# Nanobody edits against a Myxococcales thioredoxin

The surface covered here is a compact patch of thioredoxin where several loops meet the start of a helix. It mixes proline, small apolar side chains and polar groups with exposed loop backbone, so a binder can use both close packing and hydrogen bonds. Thioredoxin is a small redox protein whose active site contains a pair of cysteines, and one of them lies at the edge of this patch.

The binder is a nanobody, a single antibody domain that reaches its target mainly through three loops, CDR1 to CDR3. The poses, contacts and binding effects on this page all come from a structure prediction model and its scoring of the interface; nothing was measured in the laboratory.

Target, thioredoxin: MGWLKDLLTPKKQAQPVHLTDENFRKEVLESDVPVLVDFWGPNCPPCRQLEPVIMALATDYEGRVKVCEMNAHESPKTISQYRVQGTPTVLYVKGGHIAERIVGFRPSTFHRQVIEKALGVPLS
Starting nanobody: QVQLVESGGGLVQPGGSLRLSCAASGFTLRRYLSSWVRQAPGEGFEWVSSILINGKIVDGDSAKGRFTTSRDDAKNTLYLQMSNLQPEDTGVYYCATFDVRGNEVRMASWGQGTQVTVSS

Folding the sequences together gives this model.
């Protein structure tokens, strides 16, 4: 009976935090936990390829890493201030400082290694 | 070849005014998201303002009420009119453009900057 209930119950999933130029300071710079920011664009095939990776990270690291997403096309302040040079770009932020910057698509194993090495959060 | 060249910086007294220019060559500014960004010595970059592709201007807190951003399409030049300058406005001012119409956002160009110094 347990497995049938699990089959009928949707899997728990965490959603990435939606960022705008208005909430970036509060959600990222003032975060109590390390932050991962996925900068994406609407017409960006490698951003779509990265989306399931970002969703899995949000779920697997819930409570330990704040996983966020930001539409670069609608974020002139943040892309200018942090010199986002292309999409996708993943910024890793710890203590209000940029710990790492990853440009372009990378698979899940790559990002999990960066989370451990740059943010100090063990693999899940 | 894509280039952005900033000019118009200099030394001014507190309360003074300057007009910065950013001349673009090799591409049409109107087709890009354009920004003014500044950097004080030893500090990170601070966003000043942007002109979006649709022509809307968005100003940062440092710019509201004192700075006016504009673009002259015929001259392919971005402007920053600064007034009531204070010592805190001292820094290198850059213009930057972003291609937000392609398959991905890409920084198309970043100028070499123009120095603004506000001092008695």
């Amino acid at each position: 009976m347990g497995w049938l209930k699990d089959l009928l119950t949707p899997k728990k999933q965490a959603q990435p935090v939606h960022l705008t130029d208005e909430n970036f300071r509060k959600e990222v710079l003032e975060s109590d936990v390390p932050v991962l920011v996925d900068f994406w664009g609407p017409n960006c095939p490698p951003c779509r390829q990265l989306e399931p990776v970002i969703m899995a990270l949000a779920t697997d690291y819930e409570g330990r890493v704040k996983v966020c997403e930001m539409n670069a096309h609608e974020s002139p302040k943040t892309i200018s201030q942090y010199r986002v040079q292309g999409t996708p770009t993943v910024l890793y932020v710890k203590g209000g400082h940029i710990a790492e910057r990853i440009v372009g698509f990378r698979p899940s194993t790559f990002h999990r290694q960066v989370i451990e090495k740059a943010l100090g959060v063990p693999l899940s | 070849q894509v280039q952005l060249v900033e000019s118009g910086g200099g030394l001014v007294q507190p309360g003074g005014s300057l007009r910065l220019s950013c001349a673009a060559s090799g591409f049409t500014l109107r087709r890009y998201l354009s920004s003014w960004v500044r950097q004080a010595p030893g500090e990170g970059f601070e966003w000043v303002s942007s002109i979006l592709i649709n022509g809307k201007i968005v100003d940062g807190d440092s710019a509201k009420g004192r700075f006016t951003t504009s673009r002259d399409d015929a001259k392919n030049t971005l402007y920053l009119q600064m007034s009531n300058l204070q010592p805190e406005d001292t820094g290198v001012y850059y213009c930057a453009t972003f291609d937000v119409r392609g398959n991905e956002v890409r920084m198309a160009s970043w100028g070499q900057g123009t120095q603004v110094t506000v001092s008695s």

Numbering runs sequentially along each chain as shown, not by an antibody scheme. In the starting pose, the binder's Leu33 and Leu52 met target Pro76, Ser35 hydrogen-bonded to target Ser80, and Phe98 packed against target Ile79 and Ser80. Further along CDR3, Val105 and Met107 paired through their backbones with target Thr87 and Gln85. Framework residues Phe45, Trp47 and Trp110 covered the rim near target Lys77, Gln81 and Arg83.

## CDR1 beside Pro76

The first edit was Leu33Gln. In the parent, here the starting design, Leu33 sat in CDR1 with its apolar side chain against target Pro76. Glutamine is of similar size but ends in a polar amide. The edit was predicted to diminish binding, and the parent was kept. Gln33 still packed on Pro76, while the backbone hydrogen bond from the binder's Trp47 to target Gln81 disappeared. A likely reason is that a polar amide gains less than leucine from lying against proline.

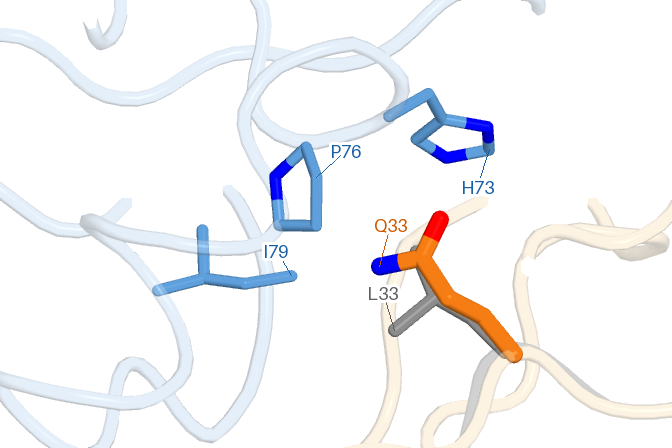
Close-up of Leu33Gln near target His73, Pro76 and Ile79, with the old side chain in gray, the new one in orange and the target's residues in blue. Each close-up shows one of several predicted models, with close polar atoms joined by dashes; the discussion ignores those that don't recur across predictions.

## CDR3 along the Asn43 and Thr87 loops

Arg101Ser came next. Arg101, in CDR3, was long and positively charged, yet made only slight contact with target Asn43. Serine is much shorter and uncharged. Predicted affinity increased, and Arg101Ser was carried forward into a new parent. Ser101 lay lightly among target Pro42, Asn43, Cys44 and Thr87, and the whole pose shifted. Leu33 moved from Pro76 to Ile79, Trp47 packed on Gln81 and Ile53 on His73, although Met107 lost its backbone pairing with Gln85. The small side chain may have let CDR3 settle differently, but with so much moving at once, the gain cannot be pinned on any one contact.

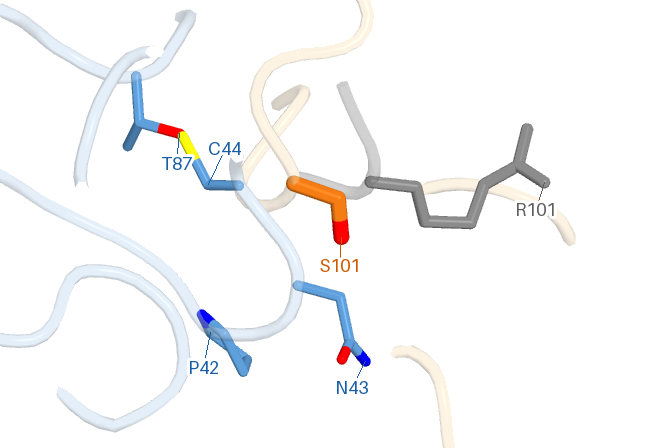
Close-up of Arg101Ser near target Pro42, Asn43, Cys44 and Thr87, with the old binder laid onto the new pose.

Asp99Leu was tried on that parent. Asp99 paired backbone to backbone with target Gln85 and Thr87, and the edit replaced its short acidic side chain with an apolar one. The model predicted a large loss of binding, so the parent stayed. Leu99 only grazed Gln85 and Gly86. The backbone hydrogen bonds from Val100 and Gly102 to Thr87 went too, as did Met107's packing on Gln85. Leucine can still offer a backbone, so the inference is that its greasy side chain was poorly suited to this polar stretch.

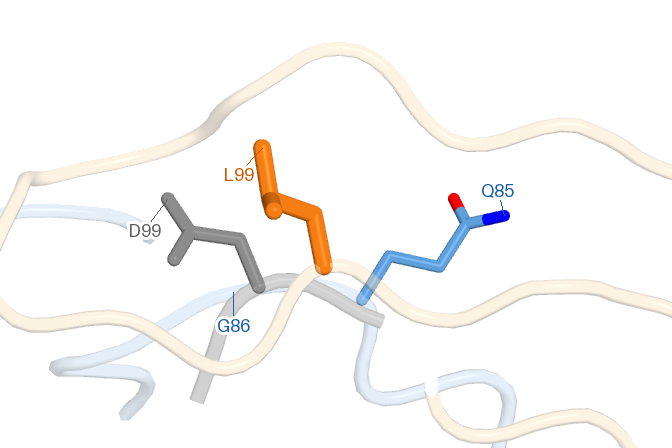
Close-up of Asp99Leu beside target Gln85 and Gly86.

Asp99Glu kept the negative charge at the same position and lengthened the side chain by one carbon. Again the baseline was Asp99's pairing with Gln85 and Thr87. Binding was predicted to fall sharply, and the edit was dropped. Glu99 still paired with Gln85 but no longer with Thr87. Trp47 lost its backbone hydrogen bond to Gln81, Thr97 lost its own to Gln85, and Ile53 came away from His73. Charge alone therefore seems not to be enough here; the extra length may be what the site tolerates poorly.

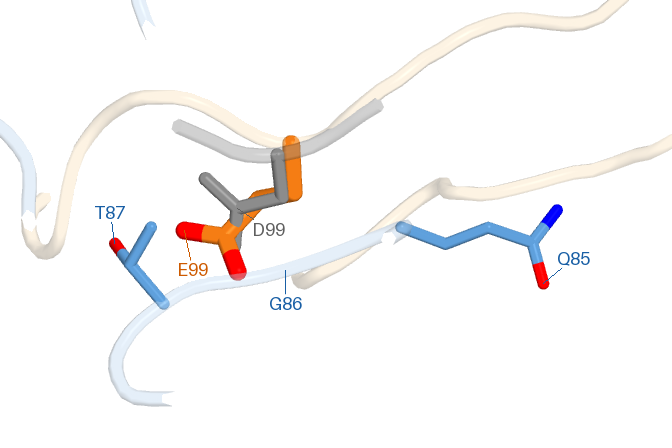
Close-up of Asp99Glu beside target Gln85, Gly86 and Thr87.

Gly102Arg addressed a CDR3 glycine whose backbone hydrogen-bonded to target Thr87. Arginine put a long, charged side chain where there had been none. Predicted affinity decreased, and the parent remained in place. The pose shifted, and Arg102 ended up with little more than a brush against His73. Leu33 returned to Pro76, Asn103 packed on Asn43 and Met107 regained its pairing with Gln85, but Trp47 lost its packing on Pro76 and Ser80. The bulk of arginine is a plausible cause, since it replaced a residue with no side chain.

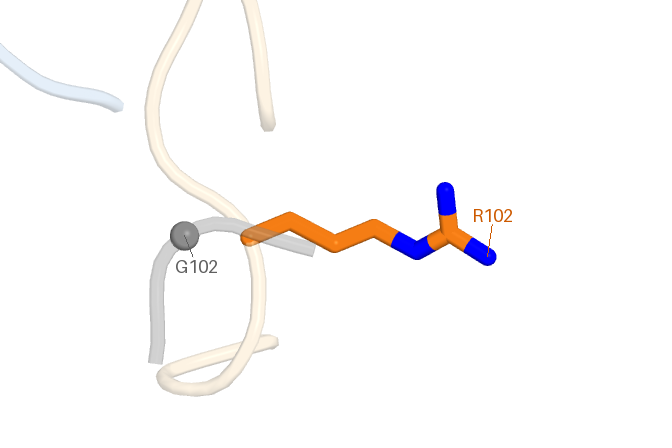
Close-up of Gly102Arg, with the old binder laid onto the new pose and no target residue near enough to be drawn.

## The middle of the interface

Leu33Phe revisited CDR1, where Leu33 now packed on target Ile79. Phenylalanine is also apolar, but larger and aromatic. The edit was predicted to diminish binding and was not kept. Phe33 touched both Pro76 and Ile79, and Ser109 gained a backbone hydrogen bond to Gln85 while Ala108 packed on that residue. Against this, Leu52 lost Pro76 and Met107 lost Gln85. The added size may have crowded the neighboring loops, so that more contact at position 33 did not mean a better interface.

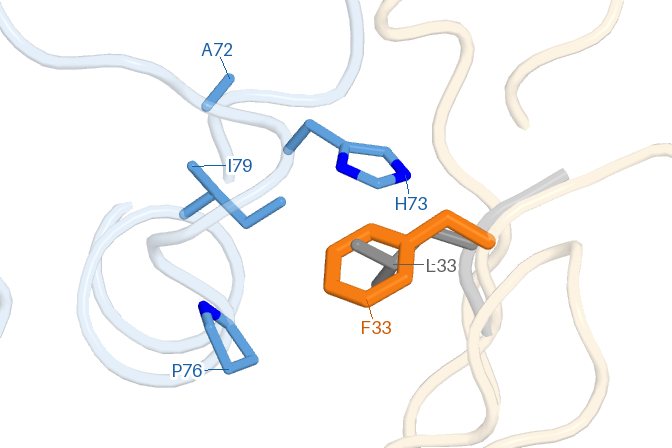
Close-up of Leu33Phe among target Ala72, His73, Pro76 and Ile79.

Val100Trp lay deeper in CDR3. Val100 packed on target Ala72 and His73, and its backbone hydrogen-bonded to Thr87. Tryptophan offered a far larger aromatic surface. A large drop in predicted affinity followed, leaving the parent unchanged. Trp100 kept Ala72 and His73 and added Ile79, but its backbone bond to Thr87 was gone. So were Asp99's pairing with Thr87, Gly102's bond to the same residue and Thr97's bond to Gln85. The indole was probably too big to fit without disturbing the backbone contacts around it.

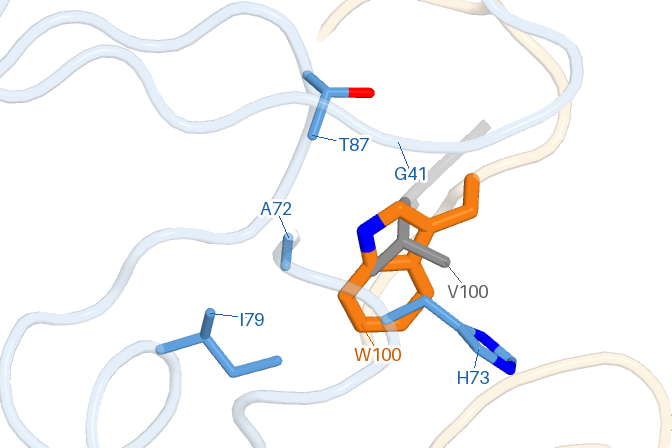
Close-up of Val100Trp among target Gly41, Ala72, His73, Ile79 and Thr87.

Ser35Asp changed a small CDR1 residue that hydrogen-bonded to target Ser80. Aspartate can also form hydrogen bonds, but it is larger and negatively charged. Binding was predicted to be far weaker, and Ser35 was retained. The model gave no pose reliable enough to read new contacts from. The added charge or size may be at fault, though without a dependable pose that remains a guess.

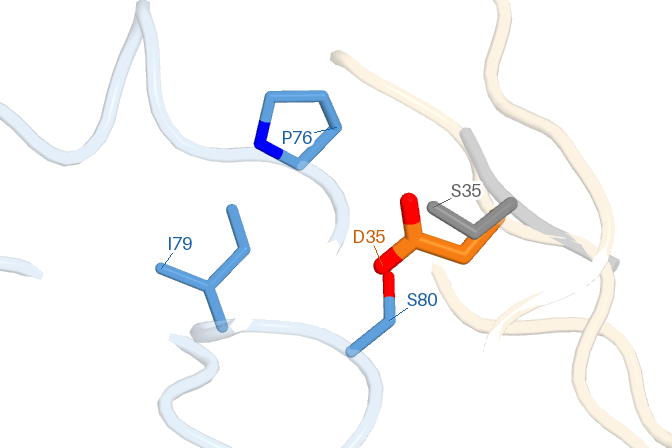
Close-up of Ser35Asp near target Pro76, Ile79 and Ser80, with the variant laid onto the earlier design's pose.

## CDR3 and its backbone contacts

Asp99Thr swapped the acid for a neutral side chain of similar size, still polar. The parent's Asp99 paired with both Gln85 and Thr87. The variant was predicted to bind much less well, and the edit was rejected. Thr99 held no lasting contact with the target. Ser50 gained packing on Pro76, and Phe98 on Ala72 and Gly86, but Trp47 lost Gln81 altogether and Thr97 lost its backbone bond to Gln85. Comparable size evidently did not make up for the missing acid, which suggests that both charge and length matter at this position.

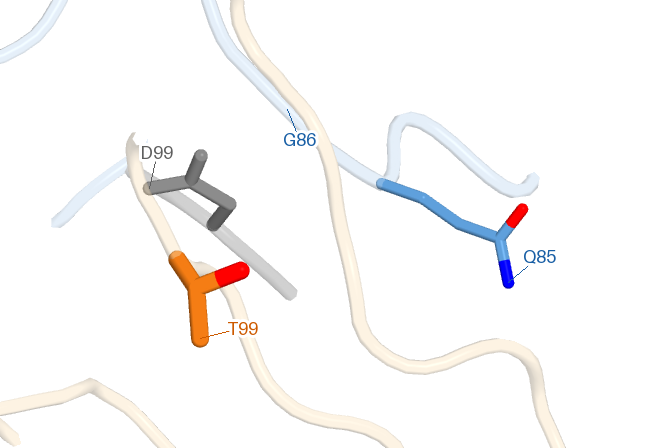
Close-up of Asp99Thr beside target Gln85 and Gly86.

Ser101Val tested the residue introduced earlier. Ser101 rested lightly near target Pro42, Asn43, Cys44 and Thr87, and valine is slightly larger and apolar. Predicted affinity decreased, so serine stayed. Val101 touched the same four residues just as lightly, and Leu33 gained Pro76. The losses were the backbone bonds from Asp99 and Val100 to Thr87. Serine's polarity may suit the surroundings of Asn43 better, but the direct contacts of position 101 do not explain the result.

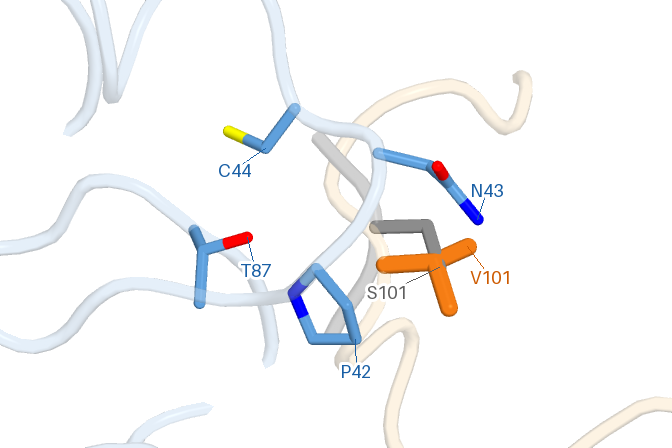
Close-up of Ser101Val near target Pro42, Asn43, Cys44 and Thr87.

Gly102Asp placed a shorter, negatively charged side chain where glycine's backbone bonded to Thr87. The model predicted a severe loss of binding, and glycine was kept. Asp102 had no stable contact with the target. Asp99 and Val100 also lost their backbone bonds to Thr87, and Thr97 lost its bond to Gln85, while Ala108 gained packing on Gln85. As arginine had the opposite charge and also fared worse, the simplest inference is that a side chain of either kind is unwelcome here.

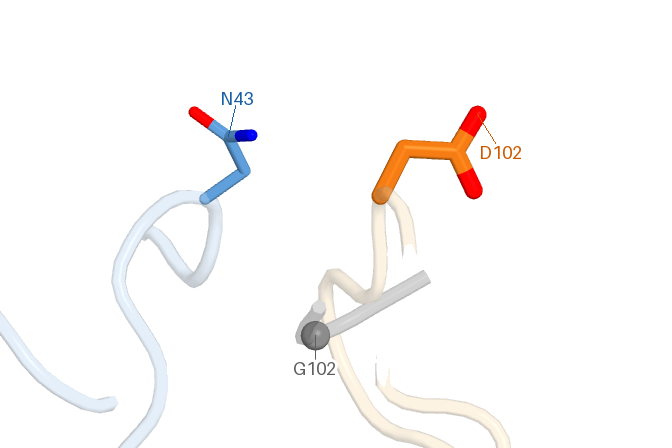
Close-up of Gly102Asp near target Asn43, with the old binder laid onto the new pose.

## Phe98 and CDR2

Phe98Tyr altered a CDR3 residue that packed on target Ile79, Ser80, Val84 and Gln85. Tyrosine keeps the aromatic ring and adds a hydroxyl. Predicted binding dropped steeply, and the parent was retained. No trustworthy pose emerged, so any replacement contacts are unknown. One possibility is that the polar hydroxyl fits poorly in a largely apolar contact.

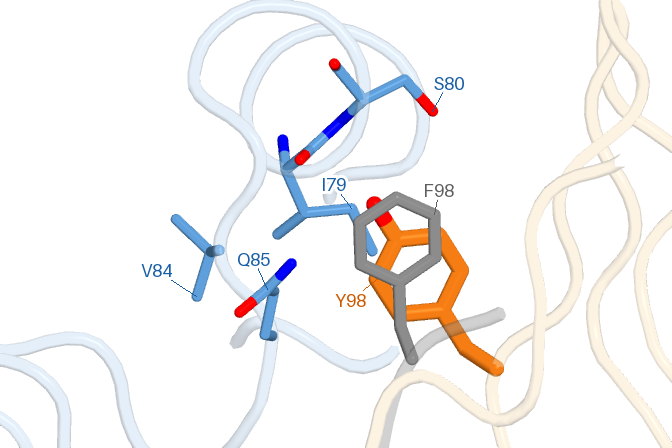
Close-up of Phe98Tyr among target Ile79, Ser80, Val84 and Gln85.

Ser50Glu moved to CDR2, where Ser50 made faint contact with target Pro76 and Ser80. Glutamate is longer and carries a negative charge. The edit was predicted to weaken binding greatly and went no further. Here too the model settled on no dependable pose. Size and charge changed together, so either could be responsible.

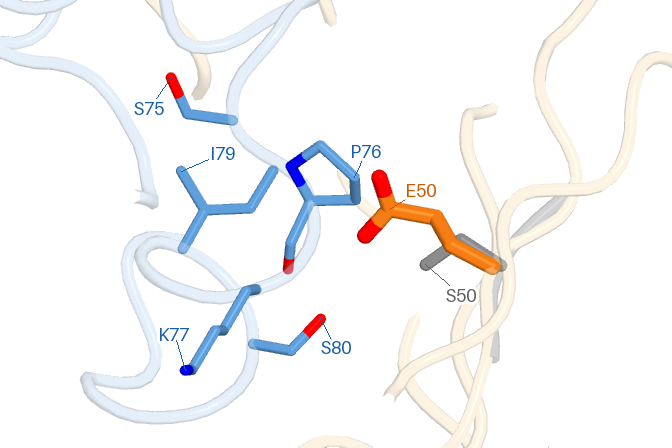
Close-up of Ser50Glu near target Ser75, Pro76, Lys77, Ile79 and Ser80, with the variant laid onto the earlier design's pose.

Leu52Tyr, also in CDR2, replaced an apolar side chain that packed on target Pro76. Tyrosine brings an aromatic ring and a hydroxyl able to hydrogen-bond. The edit was predicted to boost binding and was carried forward, joining Arg101Ser in the parent. Tyr52 packed on His73, and its side chain hydrogen-bonded to that residue's backbone. Ala108 gained a backbone bond to Gln85, while Leu33 lost its packing on Ile79 and Ile53 its packing on His73. Tyrosine's mix of aromatic and polar character probably suits His73 better than leucine would.

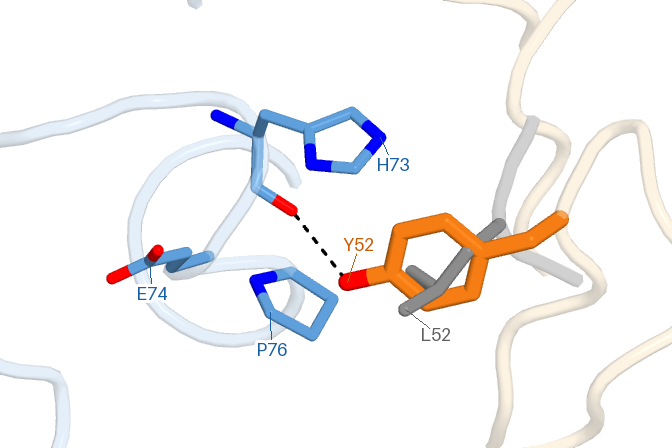
Close-up of Leu52Tyr near target His73, Glu74 and Pro76.

## CDR1 and the base of CDR3

Leu33Ile was made on the parent with Tyr52, in which Leu33 only skimmed target His73 and Ile79. Isoleucine has the same size and apolar character but branches closer to the backbone. Binding was predicted to suffer badly, and leucine stayed. Ile33 packed on His73, yet Phe45 lost Gln81, Thr97 its backbone bond to Gln85 and Gly102 its bond to Thr87. The changed shape may matter, though the contacts at position 33 itself do not account for so large an effect.

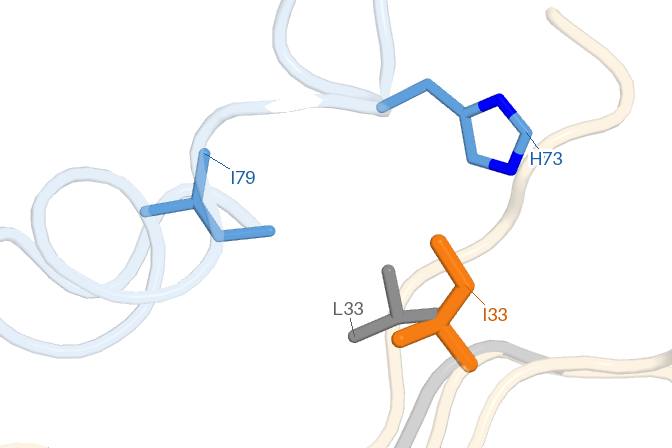
Close-up of Leu33Ile near target His73 and Ile79.

Phe98Val returned to the residue packed on Ile79, Ser80, Val84 and Gln85, this time exchanging the ring for a small apolar side chain. A large loss of predicted affinity resulted, and Phe98 was kept. The model offered no reliable pose. Valine has less surface to fill the same space, which is a reasonable explanation but not one the contacts can confirm.

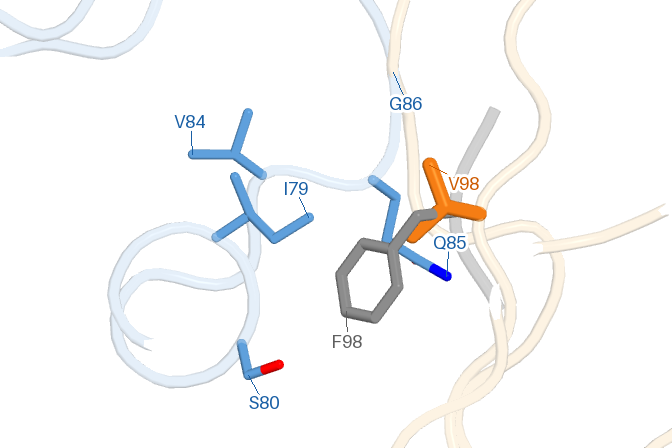
Close-up of Phe98Val among target Ile79, Ser80, Val84, Gln85 and Gly86, with the variant laid onto the earlier design's pose.

## What this surface asks of a binder

The best design overall was the parent carrying Arg101Ser and Leu52Tyr, predicted to bind far better than the starting nanobody.

Final nanobody: QVQLVESGGGLVQPGGSLRLSCAASGFTLRRYLSSWVRQAPGEGFEWVSSIYINGKIVDGDSAKGRFTTSRDDAKNTLYLQMSNLQPEDTGVYYCATFDVSGNEVRMASWGQGTQVTVSS

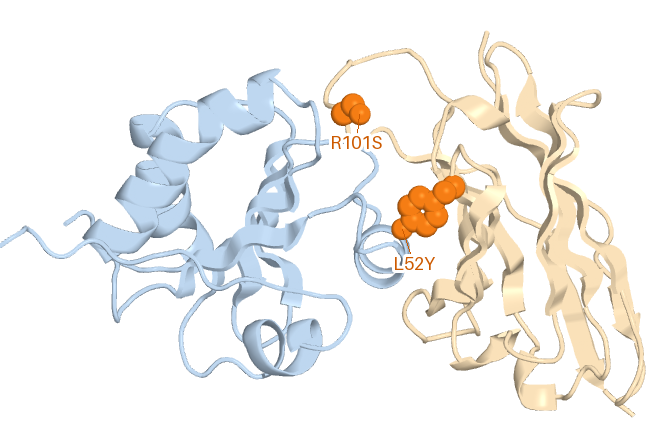
The whole final complex, with the target in pale blue, the binder in pale orange and the side chains that differ from the start as orange spheres.

The predictions favor a binder that fills the apolar ground around Ile79 and Val84 while keeping CDR3 aligned with the backbone at Gln85 and Thr87. Phe98 serves the first need: an added hydroxyl and a smaller side chain both fared much worse. Asp99, Val100 and Gly102 serve the second. Position 99 favored a short acid over a longer acid, a neutral polar residue or an apolar one. Position 100 favored compact valine over tryptophan, and position 102 favored glycine over either charged residue tried.

Near His73, a side chain that is both aromatic and able to hydrogen-bond, such as Tyr52, looks better than a purely apolar one. Beside Asn43, small and polar Ser101 was preferred to both arginine and valine, for reasons the contacts leave unclear. At position 33, leucine outdid polar, larger and differently branched replacements, so its shape seems to matter as well as its apolar character.

What to avoid is bulk close to the CDR3 backbone, and acids at positions 35 and 50, where small serines face the helix around Ser80. Other substitutions at those two serines were not tried, nor were edits to the framework residues Phe45, Trp47 and Trp110, so their importance rests on modelled contacts alone.